# Antibody mutations against a MarR family regulator

The target was a DNA-binding MarR family transcriptional regulator from Actinomycetes.

Target sequence: MYAMSSEGSFNELVHEPIRLRICGLLRAVDELDFAVLRDTLGISDAALSKHLKVLATAGFVTSKKIASEARADARRLTWLRLTDVGRGVFDDHIRALRKIAAGTDAFA

Starting antibody Fv, with heavy (H:) and light (L:) chains each numbered sequentially: VH: EVTLKESGPALVKPTQTLTLTCTFSGFSLADMNMQPGWIRQPPGKALEWLANIIFSDIKYYNPSLKNRLTISKDTSKNQVVLTMTNMDPVDTATYYCARVFRFAFDVWGQGTMVTVSS VL: DIQMTQSPSSLSASVGDRVTITCLASEDIDDRLAWYQQKPGKAPKLLIYAASTLQSGVPSRFSGSGSGTDYTLTISSLQPEDFATYYCQQGEGQRYTFGGGTKVEIK

A model of the two together, with the target as the first chain:
């Protein structure tokens, strides 16, 4: 198995502006419910669901319904988090972006 | 190194409002990774989570106490404030501020004892 | 709310004994389980998070195991400094519930 370099690895799925923000928020606080994530991003349910599906299919995000005393919208209390793979891919992506911004990433 | 220190009154009368402040050192509350929270422990009893705040303004409260609690942060002072209304003698406890990490609390303040009595 | 049932409430053991403390969650908490040590007059100290991950600086005689609803803290060889009260805590859904505690007394 080839080990990844400390220079990072750019990921196109994560680089999409909304998905980058999703990953950044979930990296910062480990877990958020769908409604908080939606409202923080300022997007619709449908838009968030679409982006989460892309990330989940890639294995970067997982979800869980958590039994809650939170009321009427129990179905909307789906909680999102990065998988271990998703955390690693995001961190590698950020390292690659820093090198691109500094002009030091001459390779792909 | 991150340290947290609680401050506030040691004695509060029933019905009064408690205001507690947690001051952070060694870390900025403007940092998106910072998740401060409050926990209390009545003398000789188990720990009870009260509230936490993430990002700039996303707040979570213990459901049994949410109508009495307000949490806020002031990033310019590197402080988190907890307000608890309508204090009662059963609220006598040591109050801790702490940092959330990976679904747990990894850094704790020393705690401040608050006694509620007439 | 998710209830945490911790057992035993107290125990006495000798230096060198293997000590086991159990925590049962009222529902699946997906390894969002932490263990704390608290000595009299002090704040709790995190020992283990994510059910089995040892916090930095914690001696390797402490270990966590379990999954789903059933979790265990083990002290493989009890030391005199391990006299304390131990708490479990779940953190599912940005809500936190602590167990009732286990007081460990050294004979």
């Amino acid at each position: 198995m080839y080990a990844m370099s400390s220079e990072g690895s750019f990921n196109e799925l994560v680089h999409e502006p909304i998905r980058l923000r999703i990953c950044g928020l979930l990296r910062a606080v480990d877990e958020l419910d769908f409604a908080v994530l939606r409202d923080t991003l300022g997007i619709s349910d449908a838009a968030l669901s679409k982006h989460l599906k892309v990330l989940a299919t890639a294995g970067f995000v997982t979800s869980k319904k958590i039994a809650s005393e939170a009321r009427a919208d129990a179905r909307r209390l789906t909680w999102l988090r990065l998988t271990d793979v998703g955390r690693g891919v995001f961190d590698d992506h950020i390292r690659a972006l820093r090198k691109i911004a500094a002009g030091t990433d001459a390779f792909a | 190194e991150v340290t947290l220190k609680e401050s506030g009154p040691a004695l509060v009368k029933p019905t009064q409002t408690l205001t507690l402040t947690c001051t952070f050192s060694g870390f900025s509350l403007a940092d998106m990774n910072m998740q401060p929270g409050w926990i209390r422990q009545p003398p000789g009893k188990a720990l009870e989570w009260l509230a936490n705040i993430i990002f700039s303004d996303i707040k979570y409260y213990n459901p049994s106490l949410k109508n009495r609690l307000t949490i806020s942060k002031d990033t310019s002072k590197n402080q988190v404030v907890l307000t608890m209304t309508n204090m009662d003698p059963v609220d006598t406890a040591t109050y801790y501020c702490a940092r959330v990490f990976r679904f747990a609390f990894d850094v704790w303040g020393q705690g401040t004892m608050v006694t509620v009595s007439s | 709310d998710i209830q945490m049932t911790q057992s035993p409430s107290s125990l006495s053991a000798s230096v060198g004994d293997r000590v086991t403390i159990t925590c049962l969650a009222s529902e699946d908490i997906d390894d969002r389980l932490a263990w704390y040590q608290q000595k009299p007059g002090k704040a709790p100290k995190l020992l283990i998070y994510a059910a089995s991950t040892l916090q930095s600086g914690v001696p390797s005689r402490f270990s966590g195991s379990g999954s789903g609803t059933d979790y265990t803290l083990t002290i493989s060889s009890l030391q005199p400094e391990d006299f304390a009260t131990y708490y479990c805590q779940q953190g599912e859904g940005q809500r936190y519930t602590f167990g009732g505690g286990t007081k460990v007394e050294i004979k």

All structures and binding effects described here were predicted by computation, and none was measured.

## Design 1: L:Gly93 to Phe

Here L:Gly93 to Phe raised predicted binding, and the design became the incumbent. The CDR-L3 glycine had only grazed target Glu31, Ile66 and Trp79. Phenylalanine packed against target Lys64, Ile66 and Trp79 and made a backbone hydrogen bond to Glu31. Its ring probably covered nonpolar surface that glycine had left exposed.

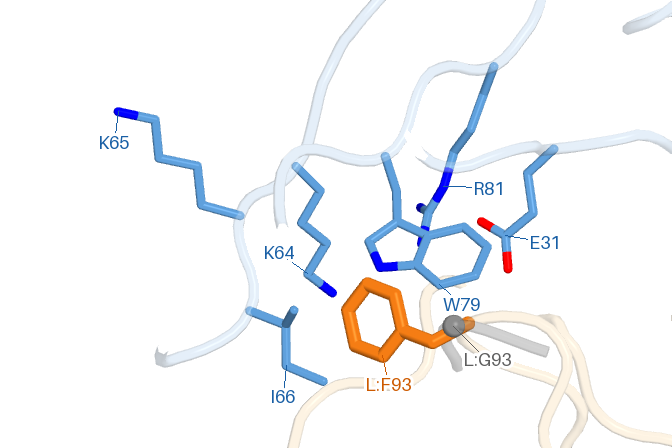
L:Gly93 to Phe, old residue in gray and new in orange, with target residues including Lys64, Ile66 and Trp79 in blue. The close-ups each come from a single predicted structure, whose polar contacts are dashed; the text goes by what most predictions agree on, which may be fewer bonds.

## Design 2: L:Arg32 to Gly, L:Phe93 to Trp

According to the structural model, L:Arg32 to Gly with L:Phe93 to Trp decreased binding, so the incumbent stayed. In CDR-L1, glycine removed a like-charge pairing with target Arg81, but also the packing against it. Tryptophan still lay against target Ile66 and Trp79 but lost Lys64. Either mutation could have been responsible.

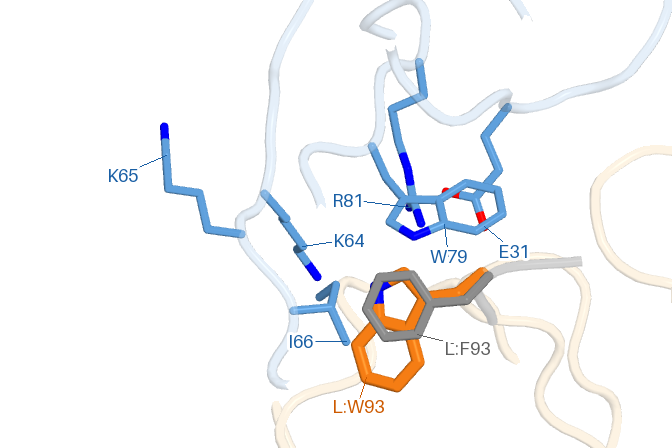
L:Phe93 to Trp beside target Lys64, Ile66 and Trp79.

## Design 3: H:Arg102 to Asn, L:Gly91 to Tyr

With H:Arg102 to Asn and L:Gly91 to Tyr, predicted binding deteriorated sharply versus the incumbent. The CDR-H3 arginine had held target Asp30 through a salt bridge and a backbone hydrogen bond, whereas asparagine merely brushed target Arg27. The CDR-L3 tyrosine added little contact, and the antibody shifted. Lost charge pairing, added bulk or both may explain the drop.

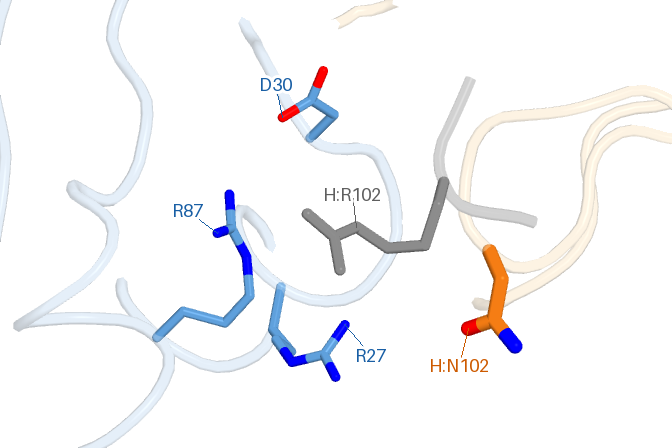
H:Arg102 to Asn with target Arg27, Asp30 and Arg87.

## Design 4: H:Arg102 to Gln

What H:Arg102 to Gln produced was weaker predicted binding. Glutamine kept the backbone hydrogen bond to target Asp30 but lost the salt bridge and the packing against target Arg87. In this background, those contacts apparently outweighed any repulsion between the two arginines.

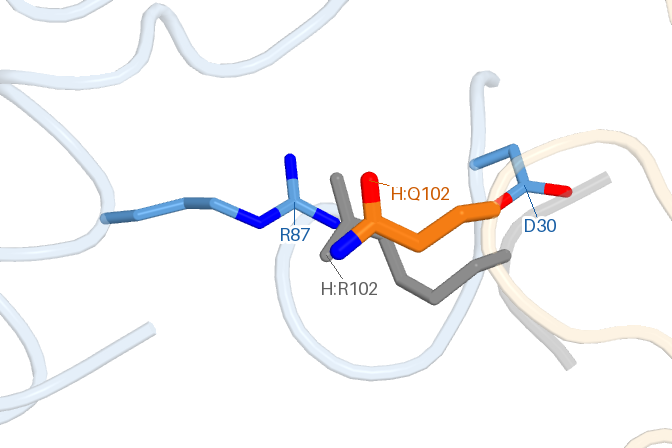
H:Arg102 to Gln near target Asp30 and Arg87.

## Design 5: L:Glu92 to Asp

The computed verdict on L:Glu92 to Asp was worsened binding. Both acids formed salt bridges from CDR-L3 to target Lys64 and Arg81, but the shorter aspartate also sat near target Glu31. Repulsion or poorer bridge geometry may have contributed.

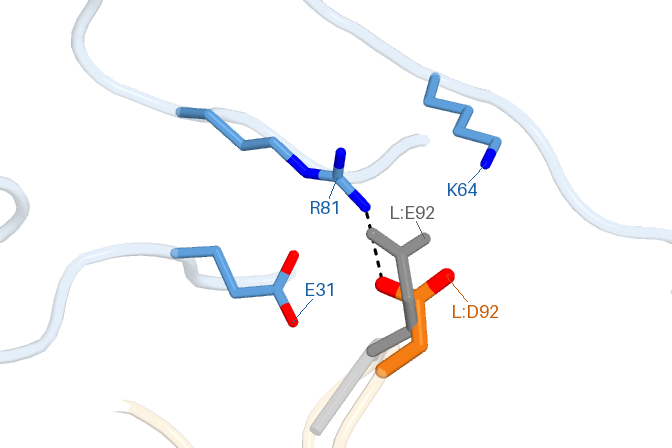
L:Glu92 to Asp among target Glu31, Lys64 and Arg81.

## Design 6: L:Phe93 to Val

Here L:Phe93 to Val lowered modelled binding. Valine preserved the contacts with target Glu31, Ile66 and Trp79 but did not reach Lys64. This suggested that the position needed reach as well as hydrophobicity.

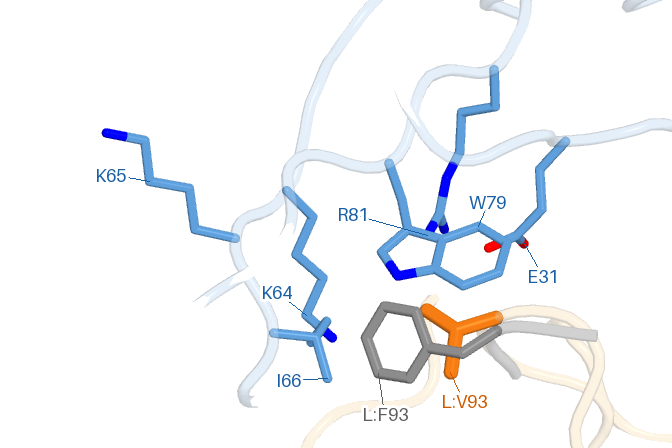
L:Phe93 to Val with target Lys64, Ile66 and Trp79.

## Design 7: H:Phe55 to Val, L:Phe93 to Asn

According to the model, H:Phe55 to Val with L:Phe93 to Asn greatly decreased binding. The CDR-H2 ring had rested on target Leu25 and Val29, and the CDR-L3 ring on target Lys64, Ile66 and Trp79. The mutant could not be placed reliably on the target, so there were no new contacts to interpret.

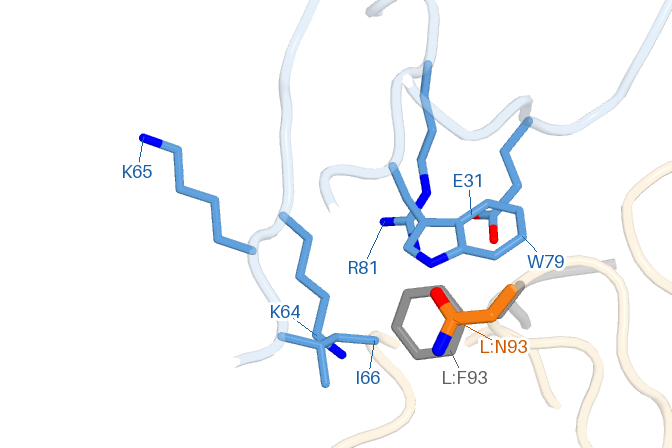
L:Phe93 to Asn, shown with target Lys64, Ile66 and Trp79.

## Design 8: H:Arg102 to His, L:Phe93 to Ala

With H:Arg102 to His and L:Phe93 to Ala, predicted binding fell far below the incumbent's. Both positions kept their backbone hydrogen bonds, but histidine lacked the salt bridge to target Asp30, alanine missed target Lys64, and the antibody moved. The penalties suggested by designs 4 and 6 may have combined.

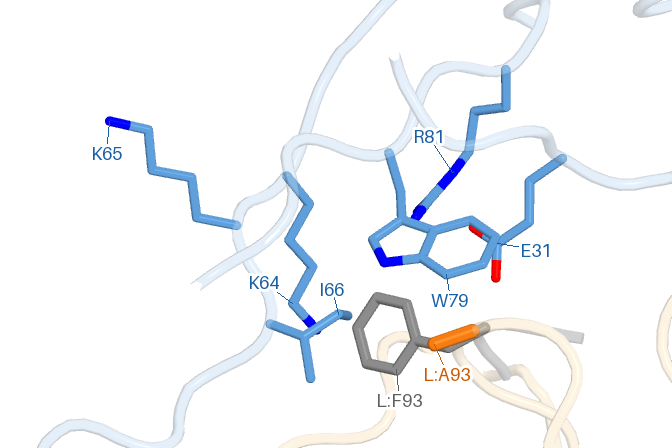
L:Phe93 to Ala near target Glu31, Lys64, Ile66 and Trp79.

## Design 9: H:Gln35 to Arg, H:Phe103 to Arg

What H:Gln35 to Arg and H:Phe103 to Arg produced was much tighter predicted binding, and both joined L:Phe93 in the new incumbent. In CDR-H1, glutamine had simply packed against target Val29. H:Arg35 kept that contact, hydrogen-bonded to the Val29 backbone and formed a salt bridge with target Asp30. In CDR-H3, H:Arg103 retained phenylalanine's packing against target Asp30 and Glu31, adding a backbone hydrogen bond to the former and a salt bridge to the latter.

Pairing these adjacent acids probably outweighed the costs: H:Arg103 lay near target Arg81, L:Glu92 lay near target Glu31, and H:Arg102 let go of Asp30. Neither mutation was tested alone, so the gain belonged to the pair.

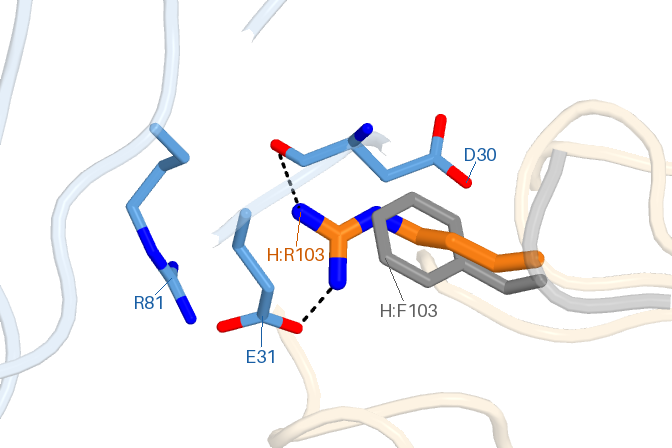
H:Phe103 to Arg with target Asp30, Glu31 and Arg81.

## Design 10: L:Glu92 to Ala

The computed verdict on L:Glu92 to Ala was much worse binding. Alanine removed the like charge near target Glu31 but gave up the salt bridges to target Lys64 and Arg81. H:Arg35 also lost its bridge to target Asp30. The glutamate's attractions seemed to matter far more than its repulsion.

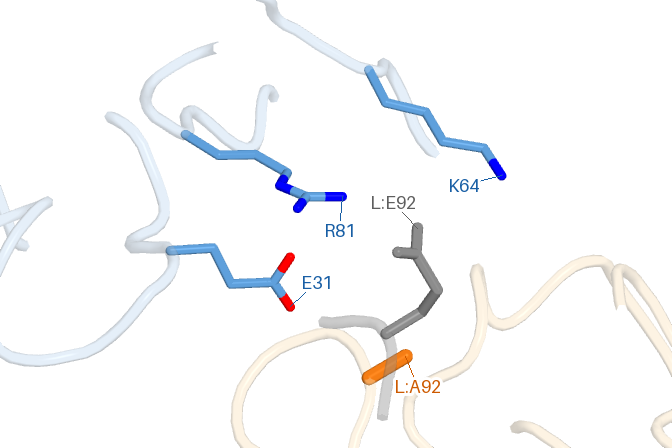
L:Glu92 to Ala beside target Glu31, Lys64 and Arg81.

## Design 11: H:Asp31 to Leu, H:Met32 to Leu

Here H:Asp31 to Leu with H:Met32 to Leu kept predicted binding about steady, and the incumbent stayed. In CDR-H1, position 31 made no lasting contact either way. H:Leu32 traded methionine's packing against target Ala28 for glancing contact with Leu25 and Val29, suggesting that this packing was dispensable.

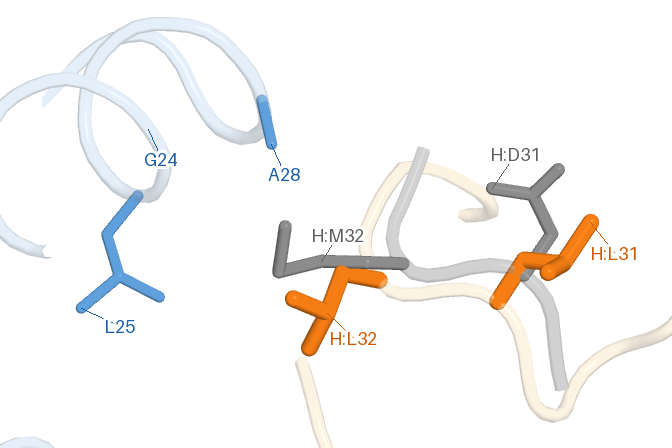
H:Asp31 to Leu and H:Met32 to Leu with target Gly24, Leu25 and Ala28.

## Design 12: H:Asp31 to Leu

According to the model, H:Asp31 to Leu alone left binding essentially unaffected, and it was not kept. Neither side chain engaged the target consistently. H:Asn33 gained packing against target Ala28 without evident benefit.

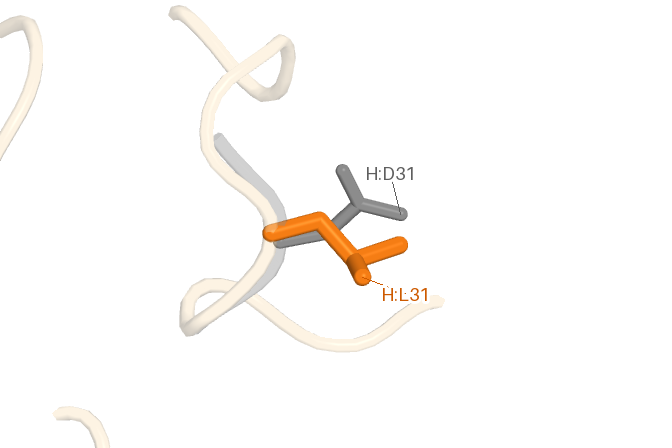
H:Asp31 to Leu, with no target residue close enough to draw.

## Design 13: L:Asp31 to Asn

With L:Asp31 to Asn, predicted binding held roughly steady, and the incumbent remained. This CDR-L1 position had no stable target contact before or after, which probably made its charge unimportant.

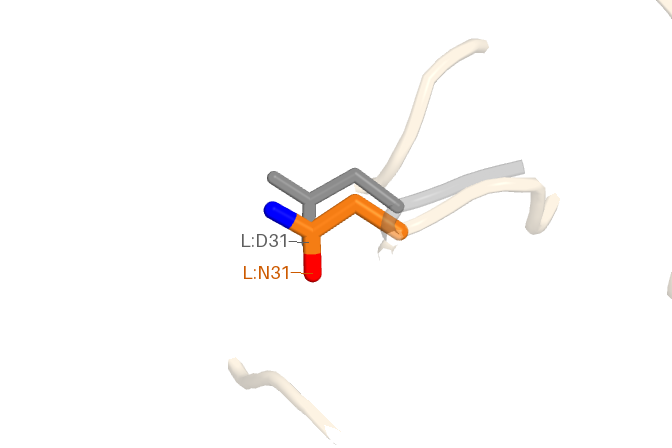
L:Asp31 to Asn, with no target residue within drawing range.

## Design 14: H:Phe55 to Tyr

What H:Phe55 to Tyr produced was far weaker predicted binding. Phenylalanine had touched target Leu25, Val29 and Thr40, whereas tyrosine kept only Leu25. H:Arg103 also lost its backbone hydrogen bond to target Asp30. The added hydroxyl was probably hard to accommodate on this largely nonpolar helical surface.

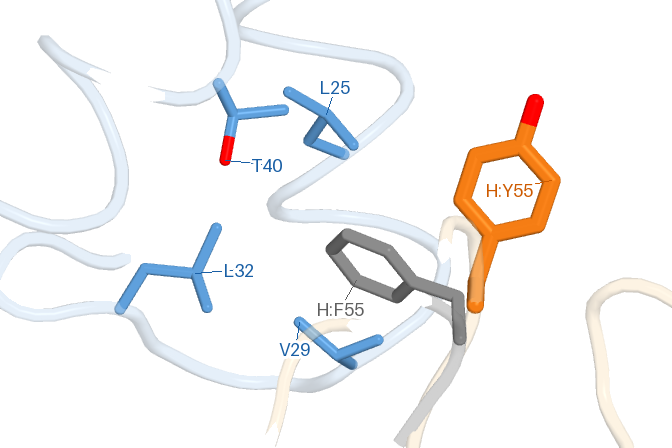
H:Phe55 to Tyr among target Leu25, Val29, Leu32 and Thr40.

## Design 15: H:Ile54 to Met

The computed verdict on H:Ile54 to Met was much poorer binding. Both CDR-H2 side chains packed against target Val29, but with methionine, neighboring H:Phe55 lost target Leu25 and Val29. Branched isoleucine may have supported that ring in a way that flexible methionine could not.

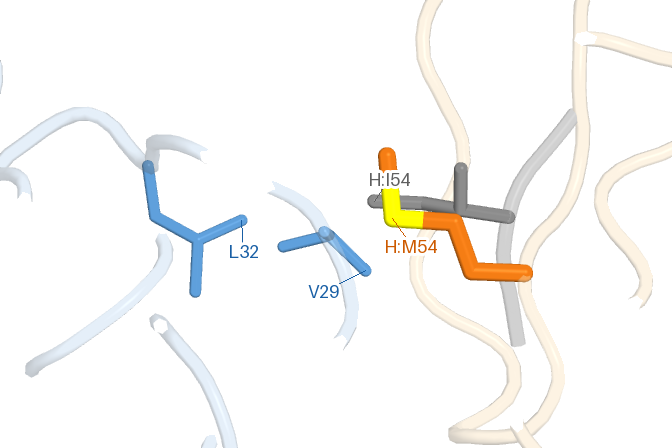
H:Ile54 to Met near target Val29 and Leu32.

## The final design and what the target wants

Design 9 was the best overall, with far better predicted binding than the start and a confidently modelled interface. It carried L:Gly93 to Phe, H:Gln35 to Arg and H:Phe103 to Arg.

Final sequence: VH: EVTLKESGPALVKPTQTLTLTCTFSGFSLADMNMRPGWIRQPPGKALEWLANIIFSDIKYYNPSLKNRLTISKDTSKNQVVLTMTNMDPVDTATYYCARVFRRAFDVWGQGTMVTVSS VL: DIQMTQSPSSLSASVGDRVTITCLASEDIDDRLAWYQQKPGKAPKLLIYAASTLQSGVPSRFSGSGSGTDYTLTISSLQPEDFATYYCQQGEFQRYTFGGGTKVEIK

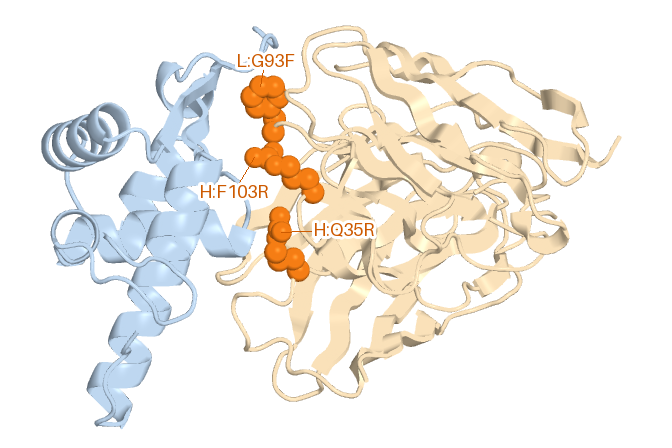
The final complex, with the target pale blue, the binder pale orange and the mutated side chains as orange spheres.

The predictions favored complementary charges: H:Arg35 and H:Arg103 together against the target's loop residues Asp30 and Glu31, and L:Glu92 bridging target Lys64 and Arg81. They also favored closely fitted nonpolar side chains, with L:Phe93 across target Lys64, Ile66 and Trp79, and H:Ile54 and H:Phe55 on the helical patch around target Val29. H:Arg102 was preferred too, although it was varied only before H:Arg35 took over the bridge to Asp30.

The predictions argued against shortening or neutralizing L:Glu92, shrinking L:Phe93, and even conservative swaps such as H:Phe55 to Tyr or H:Ile54 to Met. Mutations at position 31 of either antibody chain, which made no lasting target contact, offered no predicted gain.